Researcher: The target is uL22, a protein of the large ribosomal subunit, from an unclassified member of Candidatus Omnitrophota.

Its sequence, possibly a single domain, is: MAVIKAKARFVKISPRKARLVLDMVRGKSVIAAQAILANMDKKSAGIVSKLLGSAIANAENNKALKKEDLYISAVFADQGPTLHRYKAATMGRASAIRKRTSHITVELDHKKKAGAKKEKAVKGGKK

The starting design is a 63-residue helical minibinder: GRERLIDRLEDELLRILQRAEDEGDKARARREIRRVVRRYIRILGDPEMMMPYYEDYMRYLNQ

Predicted complex (target, then binder):
Amino acid sequence: MAVIKAKARFVKISPRKARLVLDMVRGKSVIAAQAILANMDKKSAGIVSKLLGSAIANAENNKALKKEDLYISAVFADQGPTLHRYKAATMGRASAIRKRTSHITVELDHKKKAGAKKEKAVKGGKK
Amino acid sequence: GRERLIDRLEDELLRILQRAEDEGDKARARREIRRVVRRYIRILGDPEMMMPYYEDYMRYLNQ
């Protein structure tokens, strides 16, 4: 389905926080998504932006696709392991701060010329 | 300071896990985790704080 799939594993962002960023770019052209991410002053947006850039470069270099024709067909965050950050062992039982991680996936596809009605065709068209 | 060192420790350990998934060489990953943990014991001077990092990342490796 997707022409390019890119994944960032063990990202130090919780899945919930990652999904907020991913929701803002799901379904958008890659150009619009890059602009949205660039205007977010958040660590998670930077991580997603780098992953998106890798996916775009792959599409351009390996599929000969134009950036202008690419859109984000799917993005999602899966739960990675929960890390613990230990601050000091001198507090009896070592204090631990839980840090959630994510595995983030970006899938790109290309837009059809004049094909803005792809979703209606998928729903069975006129039948 | 110390929080930046812990961020770096975490990044190094996570990179080991990523490489182990990509390459399937868990024996190398175990050696690398031990080496990183020993180094940060020397840097931070707190082996009791560092042992949970060792235990956690060995467990993540084996998931």

Where does it sit?

Modeller: Mostly on the target's strands. Binder helix 1 faces the basic target residues R9, K12 and R85 and the hydrophobic F10 and L83, while helix 3 lies along target P81 to A88. Every effect I describe rests on a structure prediction model's rating of the interface, so structures and outcomes are computed, not measured.

Researcher: What do E10→Y and M49→L do to the binder?

Modeller: E10 in helix 1 forms salt bridges with target K12 and R85, and M49 in helix 3 rests against target Y86, K87 and A88. Predicted affinity falls, so the starting design stays. The variant has no reliable pose. Losing the acid may be responsible, but neither mutation is isolated.

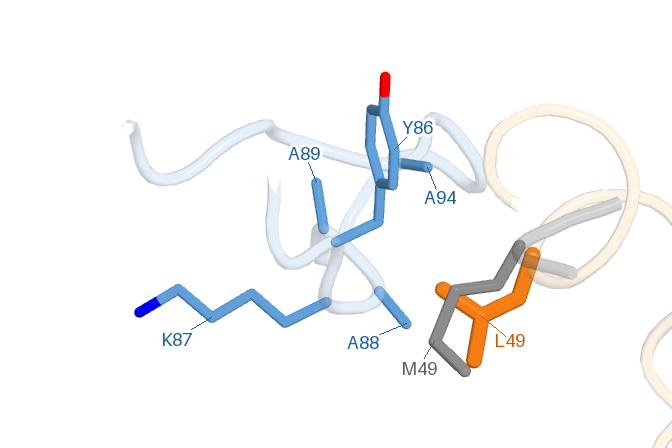
M49→L near target Y86, K87, A88, A89 and A94, with the old side chain gray, the new one orange and target residues blue. These views use one predicted model apiece and draw its polar contacts as dashes; some don't hold up in repeat predictions, and the text doesn't count them.

Researcher: And Y53→Q with E55→D, in helix 3?

Modeller: Y53 lies against target R85 and Y86, hydrogen bonding to the latter's backbone, while E55 has no steady contact. Predicted affinity rises, making this the best design so far. Q53 bonds to the backbone of target H84, binder D56 switches from target Y86 to H84, and D55 stays free. Glutamine's amide probably suits the exposed strand backbone.

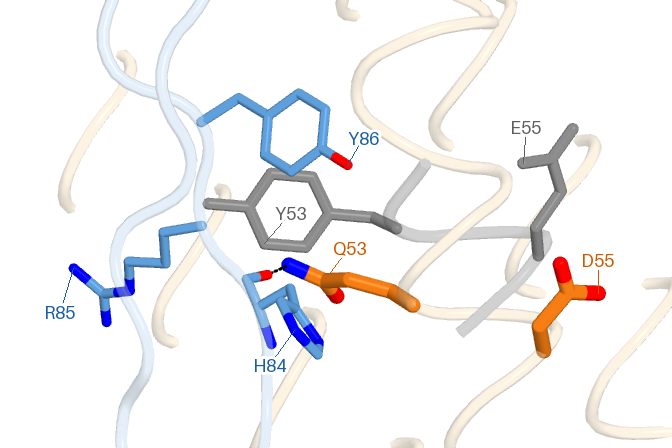
Y53→Q and E55→D, with target H84, R85 and Y86.

Researcher: What about I6→L, L14→F, P52→Q and Q53→Y?

Modeller: On the target, I6 touches R85, L14 touches F10, K12 and L83, P52 meets Y86, and Q53 bonds to H84. Predicted affinity falls, and none is kept. The first three positions retain their partners, but Y53 returns to target R85 and Y86. Giving up the H84 bond is a plausible cost.

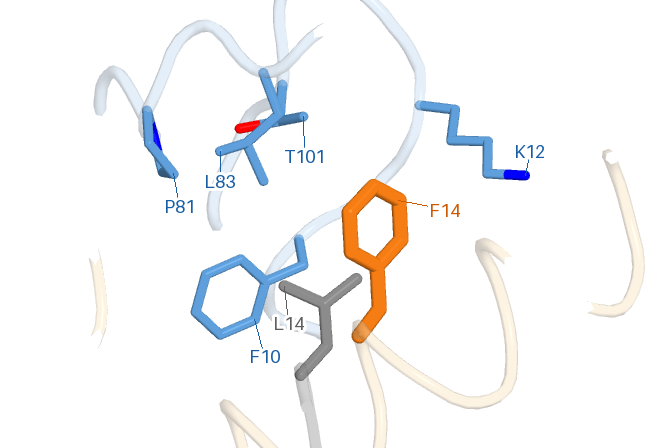
L14→F among target F10, K12, P81, L83 and T101.

Researcher: Does N62→D matter?

Modeller: N62, near the end of helix 3, has no lasting target contact. Predicted affinity is about unchanged, and asparagine stays. Aspartate finds no partner either, which probably explains it.

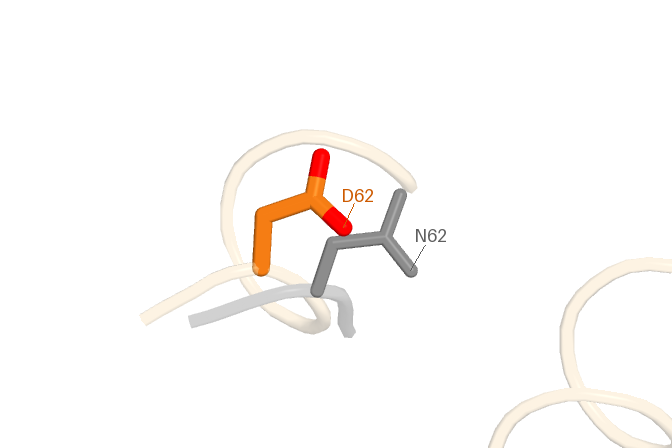
N62→D, with no target residue close enough to draw.

Researcher: How about P52→M?

Modeller: P52 sits in helix 3 against target Y86. This mutation raises predicted affinity and is carried forward. M52 also touches Y86. Binder Y60 leaves target F10 for L83 and a hydrogen bond to the T82 backbone, while binder D56 stops packing against target H84. A longer, flexible, nonpolar side chain may fit the aromatic ring better and let the helix settle.

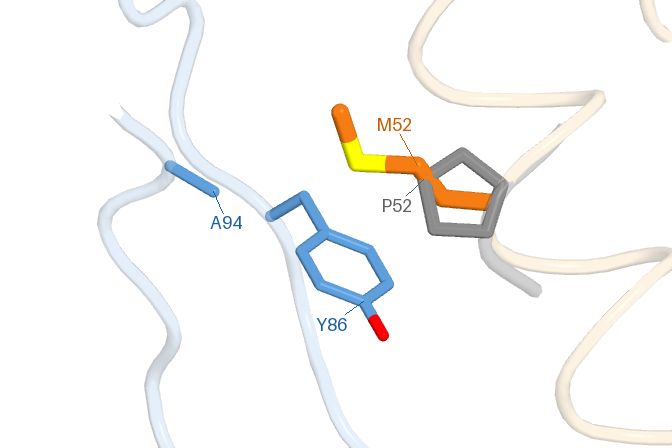
P52→M near target Y86 and A94, with the old binder laid onto the new pose.

Researcher: What happens with D22→A and D56→Y?

Modeller: D22 in helix 1 pairs with target R9, and D56 now hydrogen bonds to target Y86. Predicted affinity falls sharply, so both aspartates stay. A22 has no steady partner. Y56 covers target P81, T82 and H84 and takes the T82 backbone bond that binder Y60 loses. The missing salt bridge or competition between the tyrosines could be the cause.

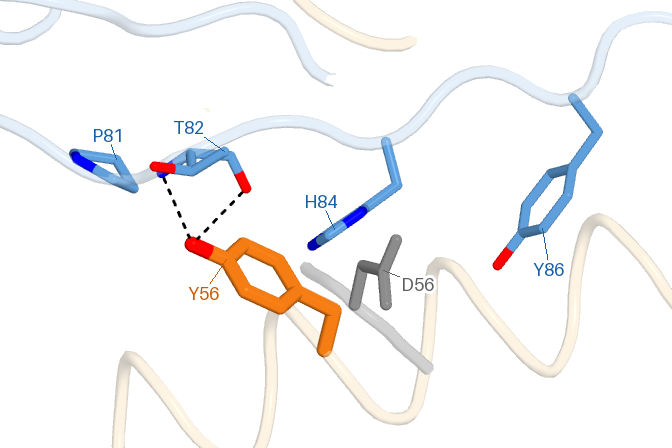
D56→Y beside target P81, T82, H84 and Y86.

Researcher: And E3→K, E21→D, M49→R and M52→E?

Modeller: In helix 1, E3 grazes target R85, while E21 pairs with target R9 and touches F10. Both methionines contact target Y86. There is a large fall in predicted affinity, and the variant is dropped. No dependable pose emerges, but charged replacements for the methionines may suit that aromatic patch poorly.

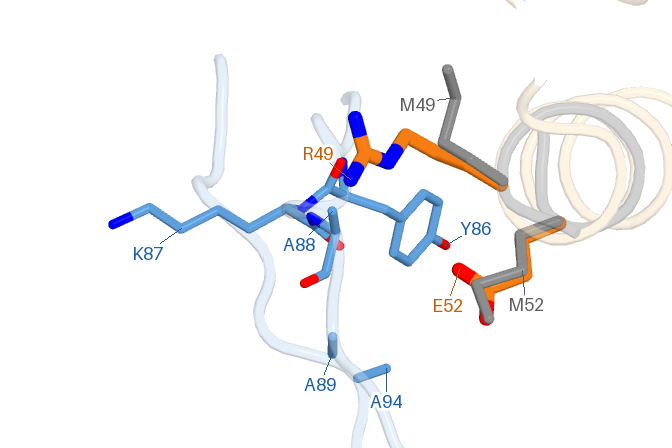
M49→R and M52→E laid onto the earlier pose, near target Y86, K87, A88, A89 and A94.

Researcher: What does I6→L do alone?

Modeller: I6 in helix 1 leans on target R85. Predicted affinity holds about level, so isoleucine stays. L6 makes the same contact, as might be expected of a similar hydrophobe. Binder E10 gains contact with target K99, while binder D7 loses its salt bridge to target K12.

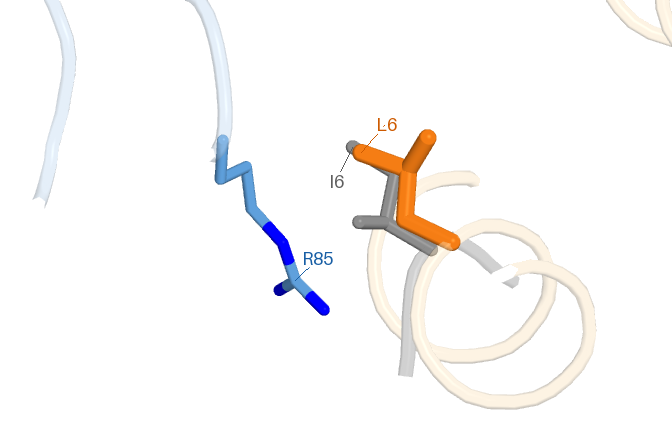
I6→L beside target R85.

Researcher: What about E3→R, D22→G, Q53→R and D56→M?

Modeller: On the target side, E3 brushes R85, D22 pairs with R9, Q53 bonds to the H84 backbone and D56 to Y86. Predicted affinity falls steeply, and nothing is kept. The pose is uncertain. Removing three acids and adding two arginines probably works against so basic a site.

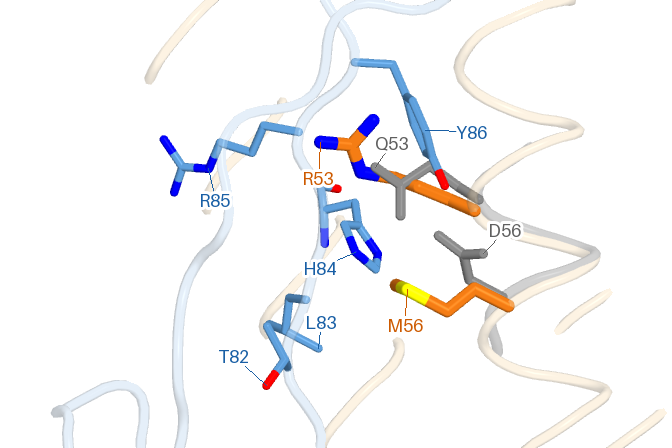
D56→M and Q53→R laid onto the earlier pose, along target T82 to Y86.

Researcher: And E3→W, E10→I, L14→F and Q18→E, all in helix 1?

Modeller: E3 skims target R85, E10 bridges target K12 and R85, L14 nestles among target F10, K12 and L83, and Q18 touches target R9 and F10. The set is rejected after a large fall in predicted affinity. Without a trustworthy pose, I can only suspect the lost E10 salt bridges and the added bulk.

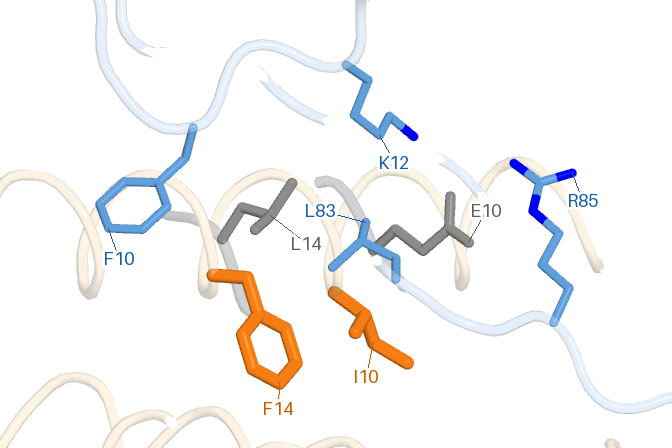
E10→I and L14→F laid onto the earlier pose, with target F10, K12, L83 and R85.

Researcher: What does Q53→Y do by itself?

Modeller: Q53 hydrogen bonds to the backbone of target H84. Predicted affinity falls, so glutamine stays. Tyrosine bonds to the target Y86 backbone instead. Although binder M49 and D56 gain contacts, E10 and L14 lose target L83, and Y60 loses its bond to target T82. The larger ring seems to disturb the seating of both helices, which supports crediting glutamine for the earlier gain.

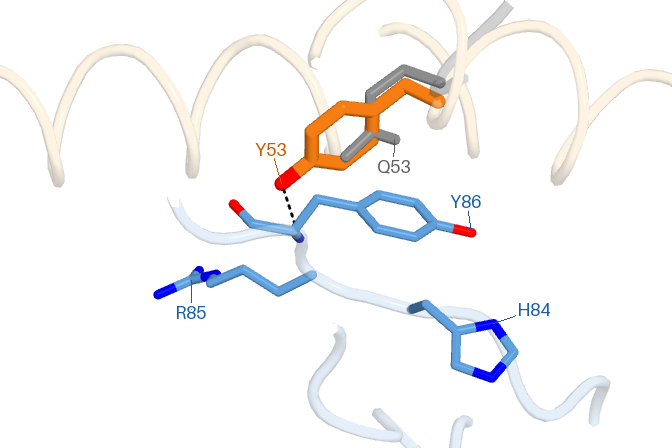
Q53→Y beside target H84, R85 and Y86.

Researcher: How do D7→M, D11→E, L17→A and Q18→R fare?

Modeller: Along helix 1, D7 pairs with target K12 and R85, and D11 with K12. L17 and Q18 touch target F10, with Q18 also reaching R9. Predicted affinity falls a long way, and all four are discarded. The placement is unreliable, but alanine probably covers F10 less well, and arginine may repel target R9.

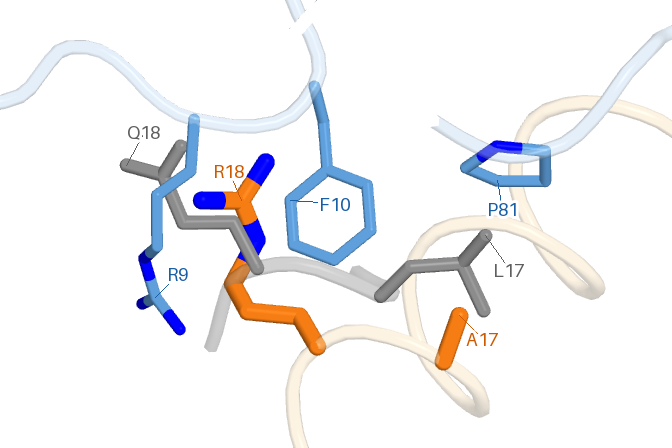
Q18→R and L17→A near target R9, F10 and P81.

Researcher: And D7→Y, E21→D, M52→I and D56→V?

Modeller: D7 forms salt bridges to target K12 and R85, E21 to target R9, and both M52 and D56 contact target Y86. Predicted affinity falls heavily, so none is adopted. There is no clear pose to explain it. Lost or shortened acids could contribute, as could two beta-branched residues in helix 3.

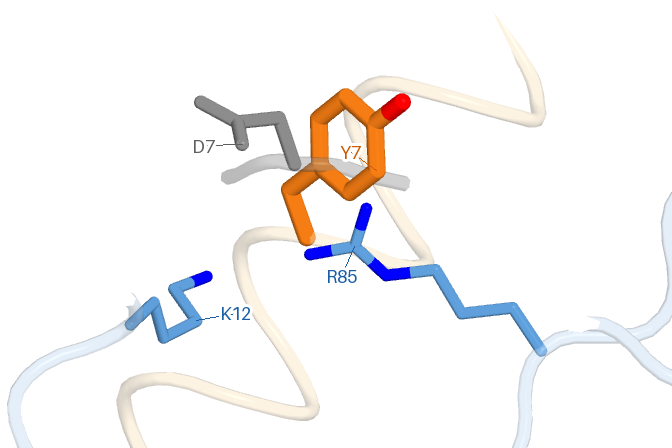
D7→Y beside target K12 and R85.

Researcher: What about E10→D with L14→K?

Modeller: Both old residues touch target K12 and L83, with E10 also pairing with target R85 and L14 meeting target F10. A sharp fall in predicted affinity rules the pair out. The binder finds no convincing position. Aspartate may be too short for the salt bridges, and lysine would bring positive charge into a hydrophobic patch beside K12.

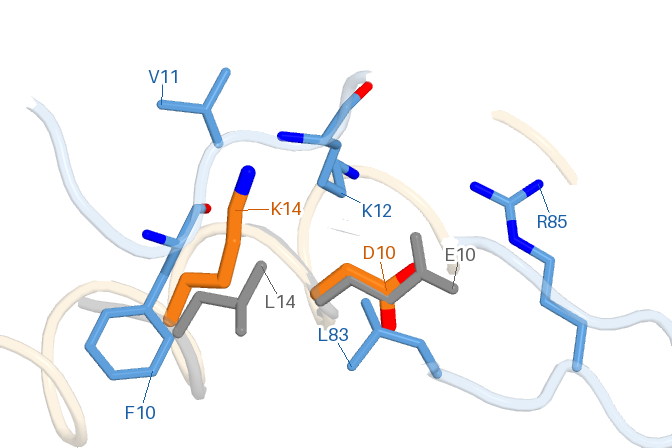
E10→D and L14→K laid onto the earlier pose, with target F10, V11, K12, L83 and R85.

Researcher: And Q18→E with M52→Q?

Modeller: Q18 rests on target R9 and F10, and M52 on target Y86. Predicted affinity falls, leaving the best design so far unchanged. Both positions keep their partners, and E18 even adds a salt bridge to R9. However, binder Y60 trades target T82 and L83 for F10. That shift, or a more polar residue against Y86, may outweigh the new charge pair.

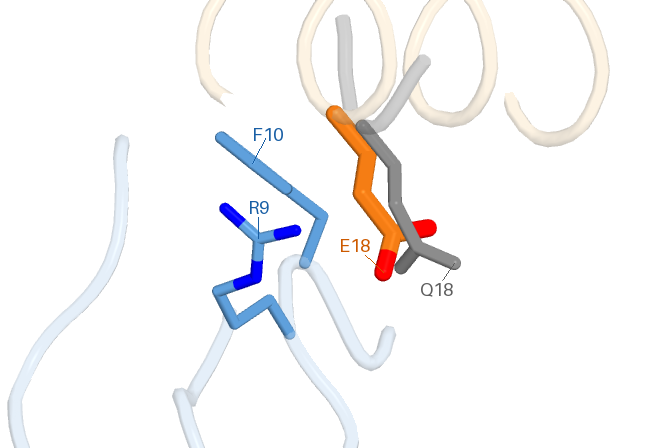
Q18→E beside target R9 and F10.

Researcher: What comes of R2→M, D11→F, L14→E and M52→H?

Modeller: R2 in helix 1 just reaches target Y86, which M52 lies against. D11 pairs with target K12, and L14 contacts target F10, K12 and L83. Predicted affinity falls greatly, and the variant is set aside. No pose is well supported, though burying an acid at 14 and removing one at 11 are plausible costs.

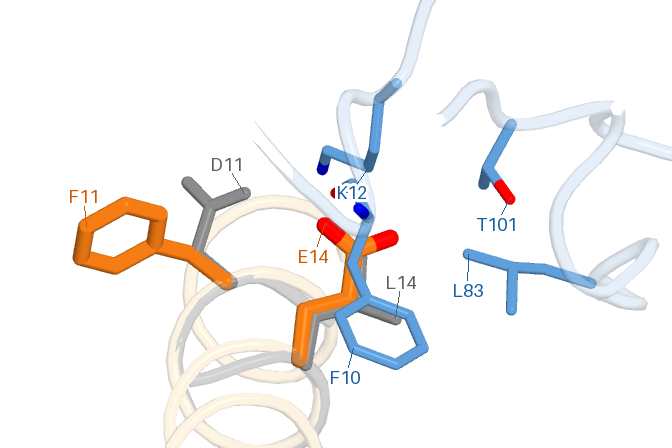
L14→E and D11→F laid onto the earlier pose, with target F10, K12, L83 and T101.

Researcher: How about I6→L, L9→M, R34→E and Y57→M?

Modeller: I6 touches target R85, and Y57 in helix 3 touches target L83. L9 in helix 1 and R34 in helix 2 have no steady target contact. Predicted affinity rises, and all four join the best design so far.

L6 keeps its partner, M9 and E34 stay off the interface, and M57 only grazes target P81, T82 and L83. The pose shifts: binder L17, D46 and M49 gain target P81, Y86 and H84 respectively, while D7 lets go of target K12. A slimmer residue at 57 may allow this, but no single mutation can be credited.

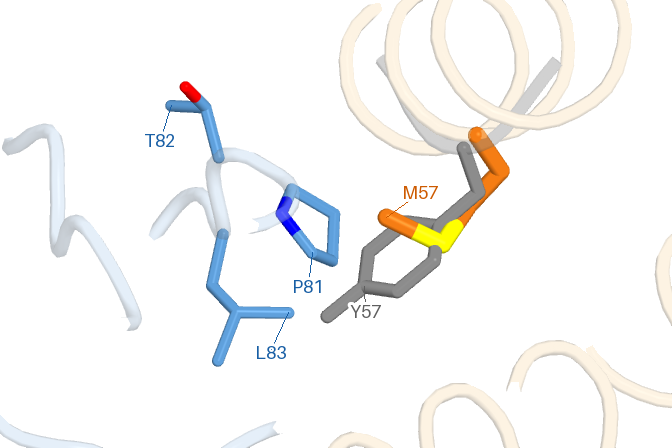
Y57→M near target P81, T82 and L83, with the old binder laid onto the new pose.

Researcher: And E21→M with M57→H?

Modeller: E21 pairs with target R9, and M57 lightly touches target P81 to L83. Predicted affinity falls, so neither is kept. M21 lies against target F10 and H57 against target L83, while binder Q53 loses a bond to the target T82 backbone. The new packing probably fails to repay the lost polar contacts.

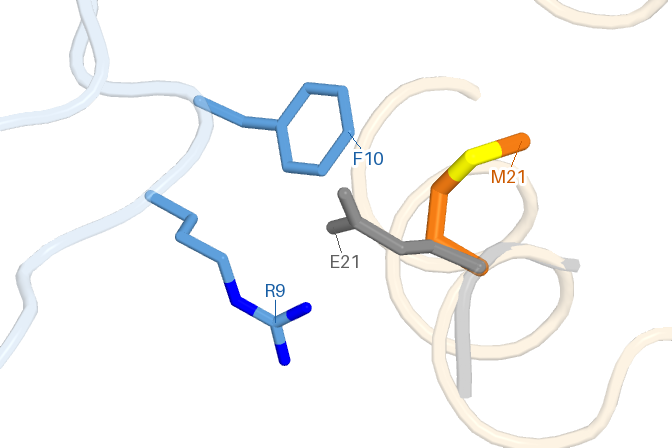
E21→M beside target R9 and F10.

Researcher: Which design is best overall?

Modeller: The one carrying I6→L, L9→M, R34→E, P52→M, Y53→Q, E55→D and Y57→M. Its predicted affinity is far above that of the start, and its interface is modelled with confidence.

Its sequence is: GRERLLDRMEDELLRILQRAEDEGDKARARREIERVVRRYIRILGDPEMMMMQYDDMMRYLNQ

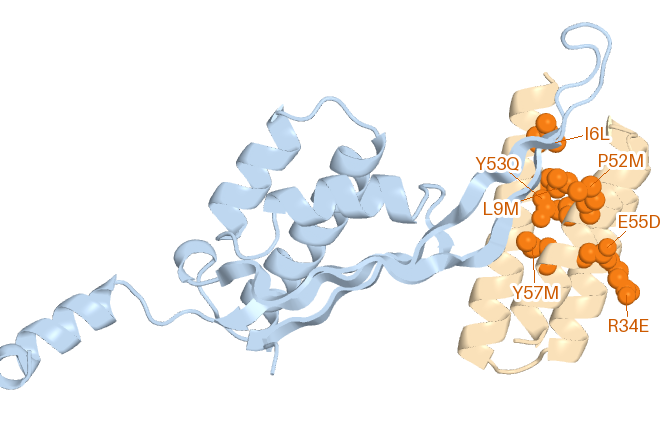
The whole final complex, with the target pale blue, the binder pale orange and side chains that differ from the start as orange spheres.

Researcher: What does this target want from a binder?

Modeller: The predictions favor an acidic helix 1 with a hydrophobic center. Binder E3, D7, E10 and D11 meet the basic cluster of target K12, R85 and K99, while E21 and D22 pair with target R9. Between them, L14, L17 and Q18 cover target F10. Either leucine or isoleucine serves at 6.

On helix 3, single mutations support glutamine over tyrosine at 53, where it bonds to the target T82 and H84 backbone, and methionine over proline at 52. Binder M49, M52 and D56 gather around target H84, and Y60 lies against target F10, G80 and P81 while bonding to H103.

The predictions disfavor stripping away interface acids, putting charge at 14, 49 or 52, and placing tyrosine at 53 or 56. Except at 53, those warnings come from combined mutations, so each position's share is uncertain.